# Fitting an antibody to a RelE/ParE toxin

A single tryptophan stood out among the arginines and lysines of this binding site, a patch of helix, strand and loop on a bacterial type II toxin-antitoxin system RelE/ParE family toxin. The binder was an antibody Fv.

Target sequence: MSWDYSISGRALKQLKKLDKQAAAQILGYLDERITGTEDPRQWGKQLKGELNNIWRYRSGNYRILCQLQDDVFIVLVLEAGHRKDIYK

Starting design: VH: EVQLVQSGAEVKKPGESLKISCKGSGYSFTKSSIGWVRQMPGKGLEWMGLIYPFRLYTEYSPSFQGQVTISADKSITTAYLQWSSLKASDTAMYYCARGDPKDDDILDSWGQGTLVTVSS VL: DIVMTQTPLSSPVTLGQPASISCRSSQSLLDSDGDTYLSWLQQRPGQPPRLLIYEVSNRASGVPDRFSGSGAGTDFTLKISRVEAEDVGVYYCMQTIDSPYTFGGGTKVEIK

Co-folded model of the target and the binder:
Amino acid sequence: MSWDYSISGRALKQLKKLDKQAAAQILGYLDERITGTEDPRQWGKQLKGELNNIWRYRSGNYRILCQLQDDVFIVLVLEAGHRKDIYK
Amino acid sequence: EVQLVQSGAEVKKPGESLKISCKGSGYSFTKSSIGWVRQMPGKGLEWMGLIYPFRLYTEYSPSFQGQVTISADKSITTAYLQWSSLKASDTAMYYCARGDPKDDDILDSWGQGTLVTVSS
Amino acid sequence: DIVMTQTPLSSPVTLGQPASISCRSSQSLLDSDGDTYLSWLQQRPGQPPRLLIYEVSNRASGVPDRFSGSGAGTDFTLKISRVEAEDVGVYYCMQTIDSPYTFGGGTKVEIK
Repeated sequence: MSWDYSISGRALKQLKKLDKQAAAQILGYLDERITGTEDPRQWGKQLKGELNNIWRYRSGNYRILCQLQDDVFIVLVLEAGHRKDIYK
Repeated sequence: EVQLVQSGAEVKKPGESLKISCKGSGYSFTKSSIGWVRQMPGKGLEWMGLIYPFRLYTEYSPSFQGQVTISADKSITTAYLQWSSLKASDTAMYYCARGDPKDDDILDSWGQGTLVTVSS
Repeated sequence: DIVMTQTPLSSPVTLGQPASISCRSSQSLLDSDGDTYLSWLQQRPGQPPRLLIYEVSNRASGVPDRFSGSGAGTDFTLKISRVEAEDVGVYYCMQTIDSPYTFGGGTKVEIK
């Protein structure tokens, strides 16, 4: 089954705060890895502990935190930004 | 068994072009990355960049951006490293290595290396 | 770029004795996921590098238990409990927390 991604309001605000090159890199990653994938889990890892329902993807120095919605084949982007700015 | 088999040694002159190859087998080529690592004679290791063959996304180390081109052909499970115009300073051993995104691109399998010699 | 500094540059060791290699990073290698992205590679003479240790302390498949890794944050150690002749070579630490990925300068282990 073919997955796609959707961007939450919070993640969209975060992307708008990044410079254009950084935002383009994050969106390019999602378009290249997530759009059309049959298995979004192959590109990232599930976080541990209290965040165990959250999946993390990485592109260079950026991190993308997502929830996987298996019933609708959507990777919901919850947060995106530089690894030093992503809250643990 | 994961295998990365690289093309043979090359002896070239400055200004010539070159494309070396890394053929992967024993794993799903499109679910992993292939990184390229340079080792200059008697020196350590330098990460040059990588390619994710699924959609041919590439990343380059800033030191190599614009100096080389990384590419792949999914149909023959092969990654490439190429120069449009070689310099004597490109003389080195070049390795390809597989990274697994599930393991955050640790380089768990390595090719045998391709020695590139560039001299007048 | 994250600078990786290894010491010593050369470690001559008597067969059967321990060896210890230090690696220090210019930034923490602990990521937001709670994991630390430090690996150790072995390069025997005339051979490609080989993964020994990943995520600080996990031995890769086929790596003998005389190899162990430890450390946290910015300070890491590879130990060989009893050096054997086949352990001769150059050892590198490597980080994969940030692009570009970077290596230490290498430590040559040799038999004296």

Every structure and outcome here came from a computer prediction, and none was measured. A script chose the mutations, and each trial was built on and compared with the best design so far, called the reference. Antibody residues carry VH or VL and are numbered sequentially along each chain; residues without that prefix belong to the target.

## The heavy and light chain loops

Trial 1 combined VH K31R + VH Y57I + VH D104S + VL I97E and came out behind in the prediction. The mutations spanned all three heavy loops and CDR-L3, removing one acid and adding another. Neither the start nor the variant could be placed reliably on the toxin, so no contact explained the result.

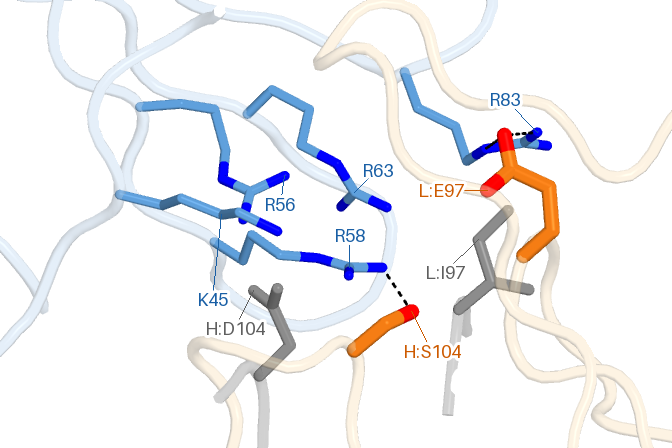
VL I97E and VH D104S near target K45, R56, R58, R63 and R83, with old side chains in gray, new ones in orange and target residues in blue. Here and below, any dashes link polar atoms that lie close in one sampled model; only those that persist from model to model count as bonds in the text.

In trial 2, VH Y57G + VH P101L + VL L30F + VL D31N was predicted to impair binding. Adding a glycine to CDR-H2 and taking a proline from CDR-H3 could have loosened those loops, but the docking remained uncertain and the CDR-L1 mutations were equally suspect.

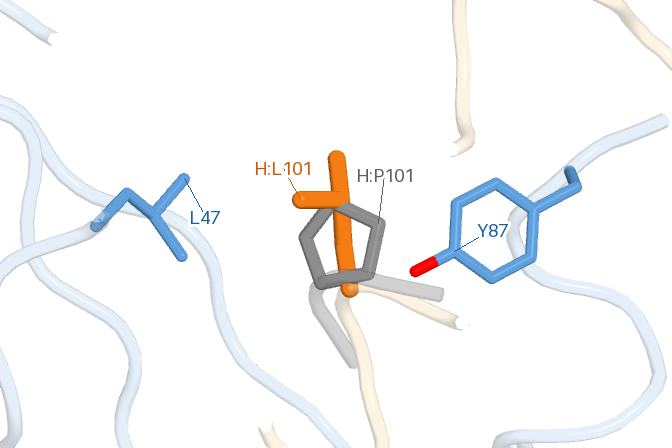
VH P101L near target L47 and Y87, with the old binder laid onto the new pose.

Trial 3, VH K31V + VH D104G + VL I97E + VL D98N, gave a predicted loss. Every mutation altered a charge, and in CDR-L3 the acid effectively moved back one position. Without a dependable pose, the cause stayed open.

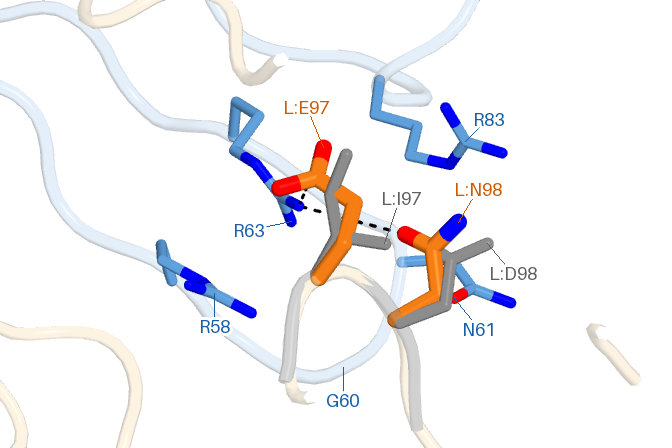
VL I97E and VL D98N beside target R58, G60, N61, R63 and R83.

Trial 4 made VH Y52W alone, and predicted affinity was essentially unchanged. This CDR-H2 position seemed to tolerate a larger aromatic ring, although its partners were unresolved. The start remained the reference.

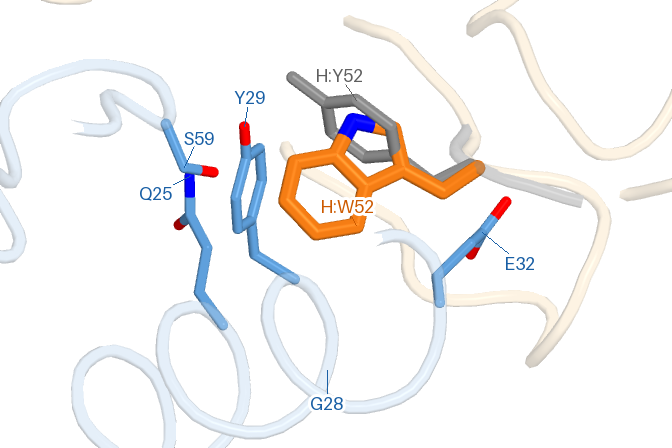
VH Y52W near target Y29, E32 and S59, with the old binder laid onto the new pose.

With VH Y57H + VL L30Q + VL D31Q + VL S99Q in trial 5, predicted affinity decreased. Neutral, polar glutamines replaced a hydrophobic residue and an acid in CDR-L1, as well as a small serine in CDR-L3. The model was too unsure of the complex to show which mattered.

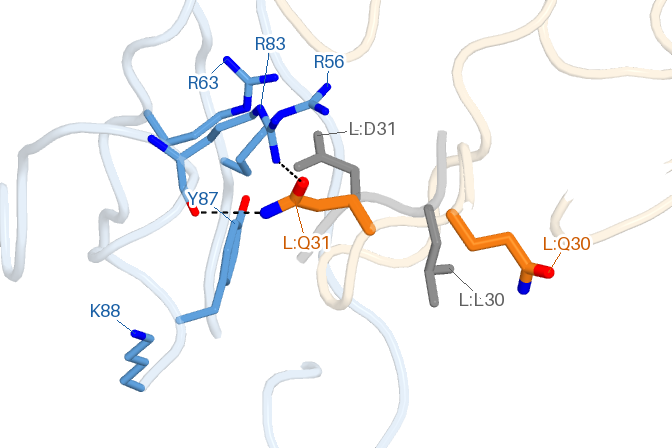
VL D31Q and VL L30Q near target R56, R63, R83, Y87 and K88.

Trial 6 carried only VL D31Y and was expected to be a weaker binder. No contacts could be trusted, but the effect belonged to one CDR-L1 position. Either the ring's bulk or the missing negative charge could have been responsible.

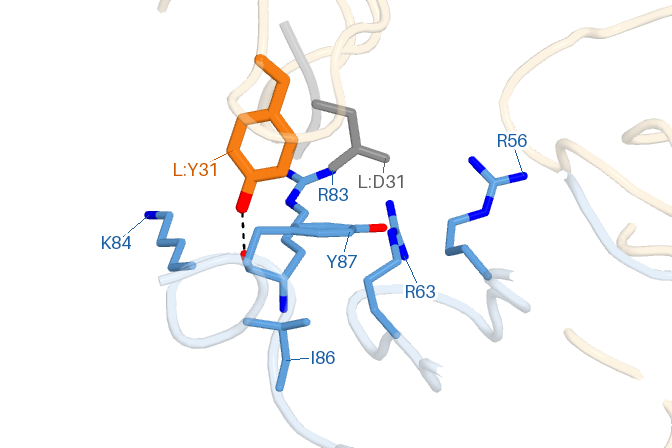
VL D31Y with target R56, R63, R83 and Y87.

VH K31V + VH D104Y + VL D98Y + VL S99G, trial 7, fell behind in the prediction. Tyrosines replaced acids in both CDR3 loops. Less negative charge might have suited a basic target poorly, though no reliable structure backed that reading.

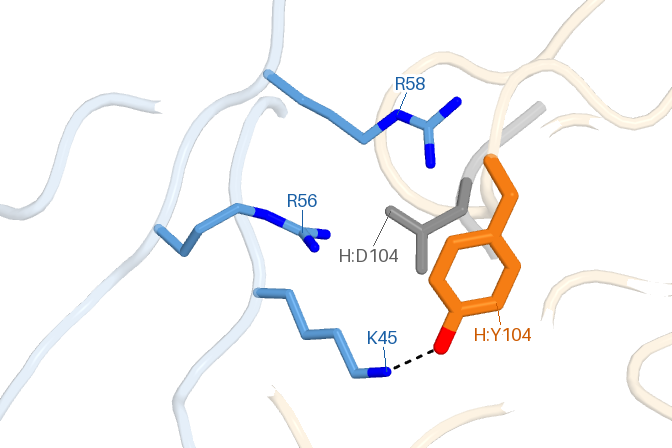
VH D104Y beside target K45, R56 and R58.

Trial 8 brought VH R55H + VL D35E + VL T96Y + VL I97Y, for a predicted loss. It put adjacent large rings into CDR-L3, lengthened a CDR-L1 acid and largely removed a positive charge from CDR-H2. The binding geometry stayed unsettled and offered no explanation.

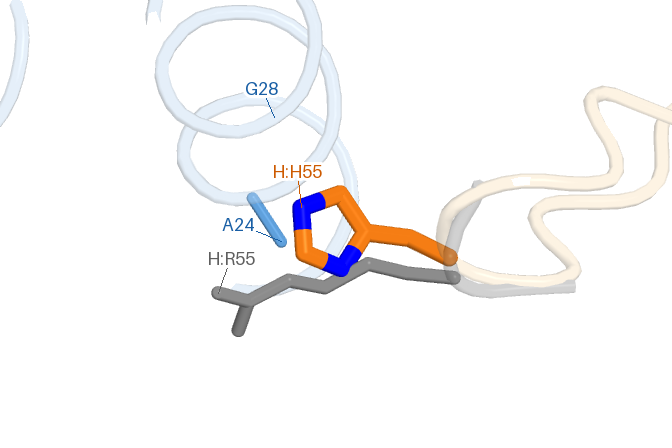
VH R55H near target A24 and G28, with the old binder laid onto the new pose.

## The acids of CDR-L1 and CDR-L3

In trial 9, VL D31S lowered predicted affinity. The pose was again doubtful, but comparison helped: small serine and large tyrosine had each lost on their own, and asparagine and glutamine had appeared in losing combinations. All of them removed the carboxylate, suggesting that charge mattered more than size here.

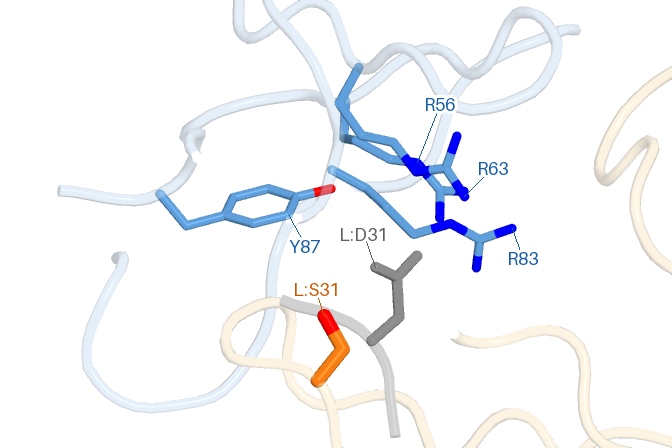
VL D31S near target R56, R63, R83 and Y87.

In trial 10, VL D98E raised predicted affinity. The antibody now took a well-defined position, with VL E98 in CDR-L3 lying against R83 and forming salt bridges to R83 and K84, in a helical stretch near the toxin's C terminus. Glutamate has aspartate's charge on a side chain one carbon longer, so extra reach was a plausible reason, although the old aspartate's contacts were unknown. This variant became the reference.

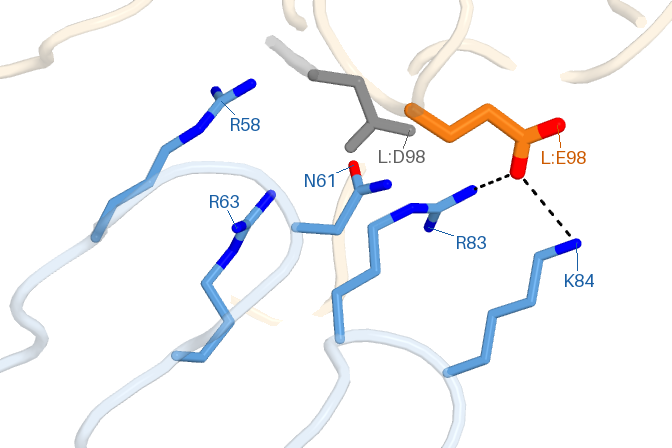
VL D98E with target R58, N61, R63, R83 and K84.

## CDR-H2 along the helix, the light chain across the strands

Trial 11, VH F54I + VH Y57F + VL I97L + VL Y101P, produced a large predicted gain. In CDR-H2, VH F54 had rested on helix residues G28 and E32. The smaller isoleucine stayed against E32 and added a hydrogen bond to it through its own backbone. VH F57, lacking the tyrosine hydroxyl, kept Q25 and also reached A24. Nearby, VH Y52 picked up contact with Y29 and a hydrogen bond to S59, while the VH R55 backbone bonded to E32.

In CDR-L3, VL L97 leaned on R83 as isoleucine had, but its backbone hydrogen bonding moved from R83 to the strand residues R58 and R63. VL Y101 had only grazed R58 and N61, and the proline made no lasting contact. The loops appeared to have seated more closely, though no single mutation could take the credit. All four went into the reference.

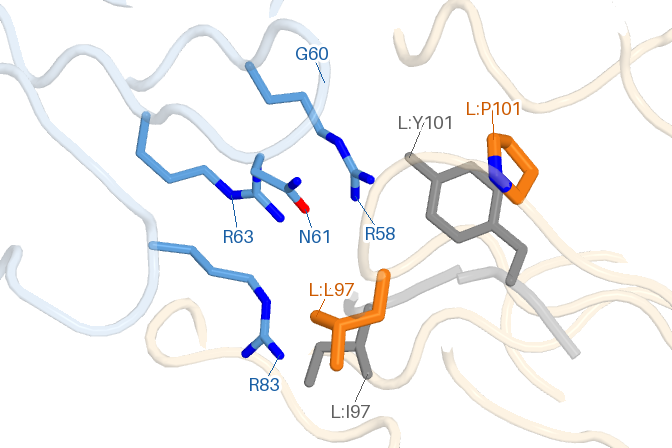
VL I97L and VL Y101P near target R58, G60, N61, R63 and R83.

Trial 12, VH S32W + VH R55K + VH F57L + VL Y37D, was expected to be a much weaker binder. In the reference, VH R55 lay along D31 and E32 and hydrogen bonded to the D31 backbone, while VH F57 covered A24 and Q25. VL Y37 in CDR-L1 hydrogen bonded to K45 and R56 and rested on R58, and VH S32 in CDR-H1 just brushed R33.

The variant no longer docked convincingly, so its contacts could not be read. Shorter side chains may have fallen short of their partners, or the tryptophan may have crowded the helix. Adding an acid near basic residues was not enough to carry this combination.

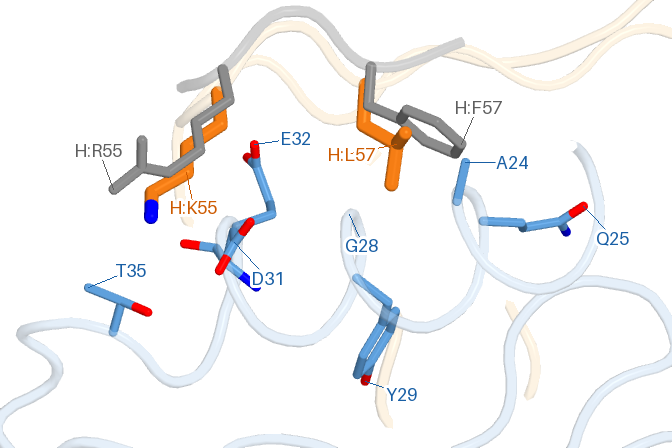
VH R55K and VH F57L near target Q25, Y29, D31 and E32, with the variant laid onto the earlier design's pose.

## CDR-H3 and the toxin's strands and tail

With VH S33T + VH D104Q + VL S32L + VL T96S, trial 13 came out far ahead in the prediction. The most visible change was in CDR-L1. VL S32 had touched Y87, whereas leucine nestled among R56, R63, I86 and K88 and hydrogen bonded to K88 through its backbone. Arginine and lysine have long hydrocarbon stems, which together with I86 probably offered leucine a hydrophobic seat within a charged surface.

In CDR-H3, VH D104Q exchanged a salt bridge with R33 for a hydrogen bond to the R58 backbone. R33 gained bonds to the backbones of VH T30 and VH K31, and VH F57 met Y29, while VH Y52 lost its packing on R33 and VL Y37 its packing on R58. VH T33 still only skimmed R33, and VL S96 kept the backbone bond to R58. All four mutations were carried forward, with their separate contributions unknown.

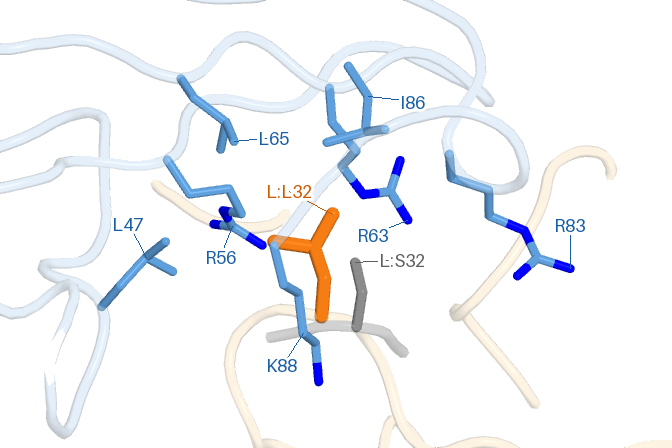
VL S32L among target L47, R56, R63, L65, I86 and K88.

Trial 14 introduced VH P53V + VH K102R + VL L97V + VL S99T, and predicted affinity decreased sharply. VH P53 had pressed against R33, but valine held no steady contact. The backbone bonds from VH T30 and VH K31 to R33 also vanished, as did the contact between VH Y52 and Y29. In CDR-H3, VH R102 still lay over Q42, W43 and G44, but lacked lysine's hydrogen bonds to the R41 and G44 backbones.

The two CDR-L3 positions kept their contacts, and VL D33 even gained a salt bridge with K45. That pointed tentatively to the heavy chain, where proline may have held the loop's shape and lysine's compact tip may have fitted better than arginine's broad one. The reference was kept.

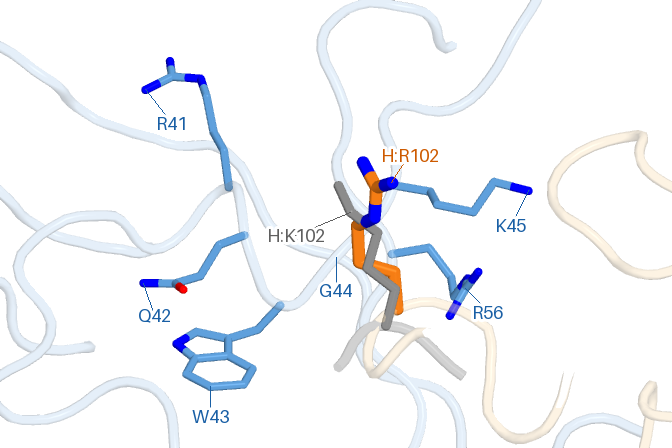
VH K102R beside target R41, Q42, W43, G44 and R56.

## The rim around the target's Y29 and E32

VH Y52V + VH R55W + VH F57G + VL Y37F, trial 15, was predicted to impair binding severely. VH Y52 had contacted Y29 and E32 and hydrogen bonded to S59, while valine scarcely reached R33. Glycine gave up the hold of VH F57 on G28, Y29 and E32. VH W55 still touched E32 but lost arginine's contact with D31 and its backbone bond to E32.

Without a hydroxyl, VL F37 could not hydrogen bond to K45 and R56. Backbone bonds from VH T30, VH K31 and VH I54 went too, although VH K31 gained contact with Q42. The loss probably reflected damage on both chains, and none of the mutations was retained.

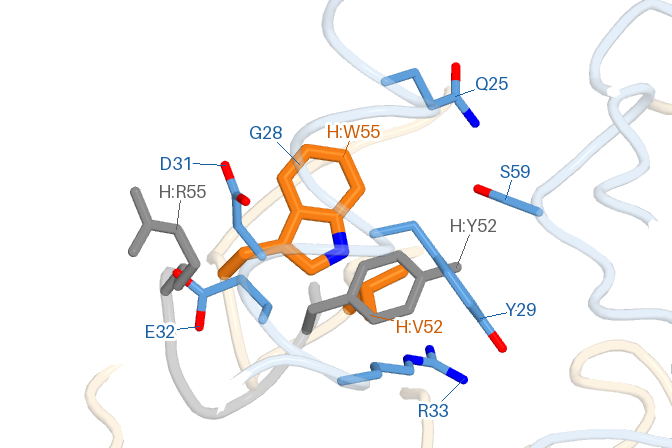
VH R55W and VH Y52V near target Y29, D31, E32, R33 and S59.

Trial 16 made VH T30W + VH R55Y + VH Q104H + VL G34E, for a large predicted loss. VH W30 lost threonine's backbone bond to R33 and found no stable partner, and VH Y55 kept only the packing on E32. VH H104 rested against R58 instead of bonding to its backbone. VL E34 made fuller contact with K48 than glycine had, but the unmutated VH Y52 came away from Y29, E32 and S59. The added rings may have pushed the heavy loops off the helix.

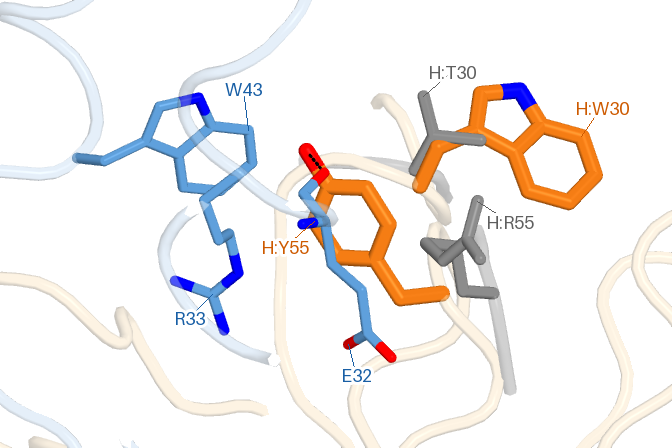
VH R55Y and VH T30W near target E32, R33 and W43, with the old binder laid onto the new pose.

## The whole interface

The best design was that of trial 13, expected to be a far stronger binder than the start. It carried VH S33T + VH F54I + VH Y57F + VH D104Q and VL S32L + VL T96S + VL I97L + VL D98E + VL Y101P.

Final design: VH: EVQLVQSGAEVKKPGESLKISCKGSGYSFTKSTIGWVRQMPGKGLEWMGLIYPIRLFTEYSPSFQGQVTISADKSITTAYLQWSSLKASDTAMYYCARGDPKDQDILDSWGQGTLVTVSS VL: DIVMTQTPLSSPVTLGQPASISCRSSQSLLDLDGDTYLSWLQQRPGQPPRLLIYEVSNRASGVPDRFSGSGAGTDFTLKISRVEAEDVGVYYCMQSLESPPTFGGGTKVEIK

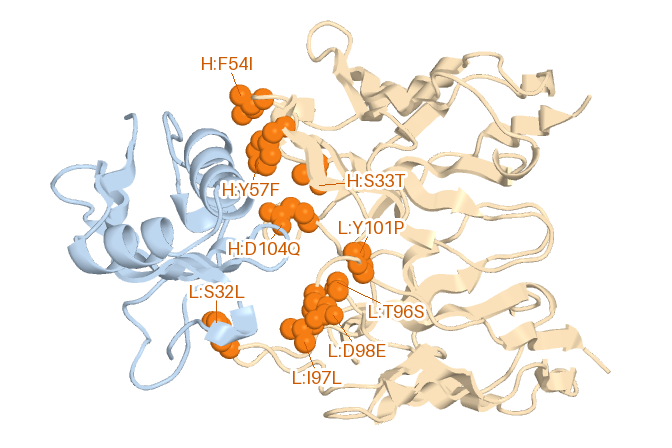
The whole final complex, with the target in pale blue, the binder in pale orange and side chains that differ from the start as orange spheres.

The predictions favored well-placed acids against the toxin's basic face. VH D103 paired with K45, R56 and R58, VL D31 with R63, VL D33 with R56, VL D35 with K45 and K48, VL E55 with K45, and VL E98 with R83. Single mutations supported aspartate at VL 31 and glutamate at VL 98. Preferences elsewhere rested on contacts and grouped mutations.

Around those charges, the predictions favored leucines at VL 32 and VL 97 against the stems of basic residues, and a tyrosine at VL 37 for its hydroxyl. In CDR-H3, they favored lysine at VH 102 over W43 and glutamine at VH 104, both bonding to target backbone. Along the helix, the preferred set was aromatic rings at VH 52 and VH 57, proline at VH 53, isoleucine at VH 54 and arginine at VH 55.

They argued against neutralizing VL D31, stripping the CDR-H2 rings at VH 52 and VH 57, or placing bulky aromatics at VH 30, VH 32 or VH 55. Designs that gave up the backbone hydrogen bonds to E32 or R33 came out far behind in the prediction, even when they gained a contact elsewhere.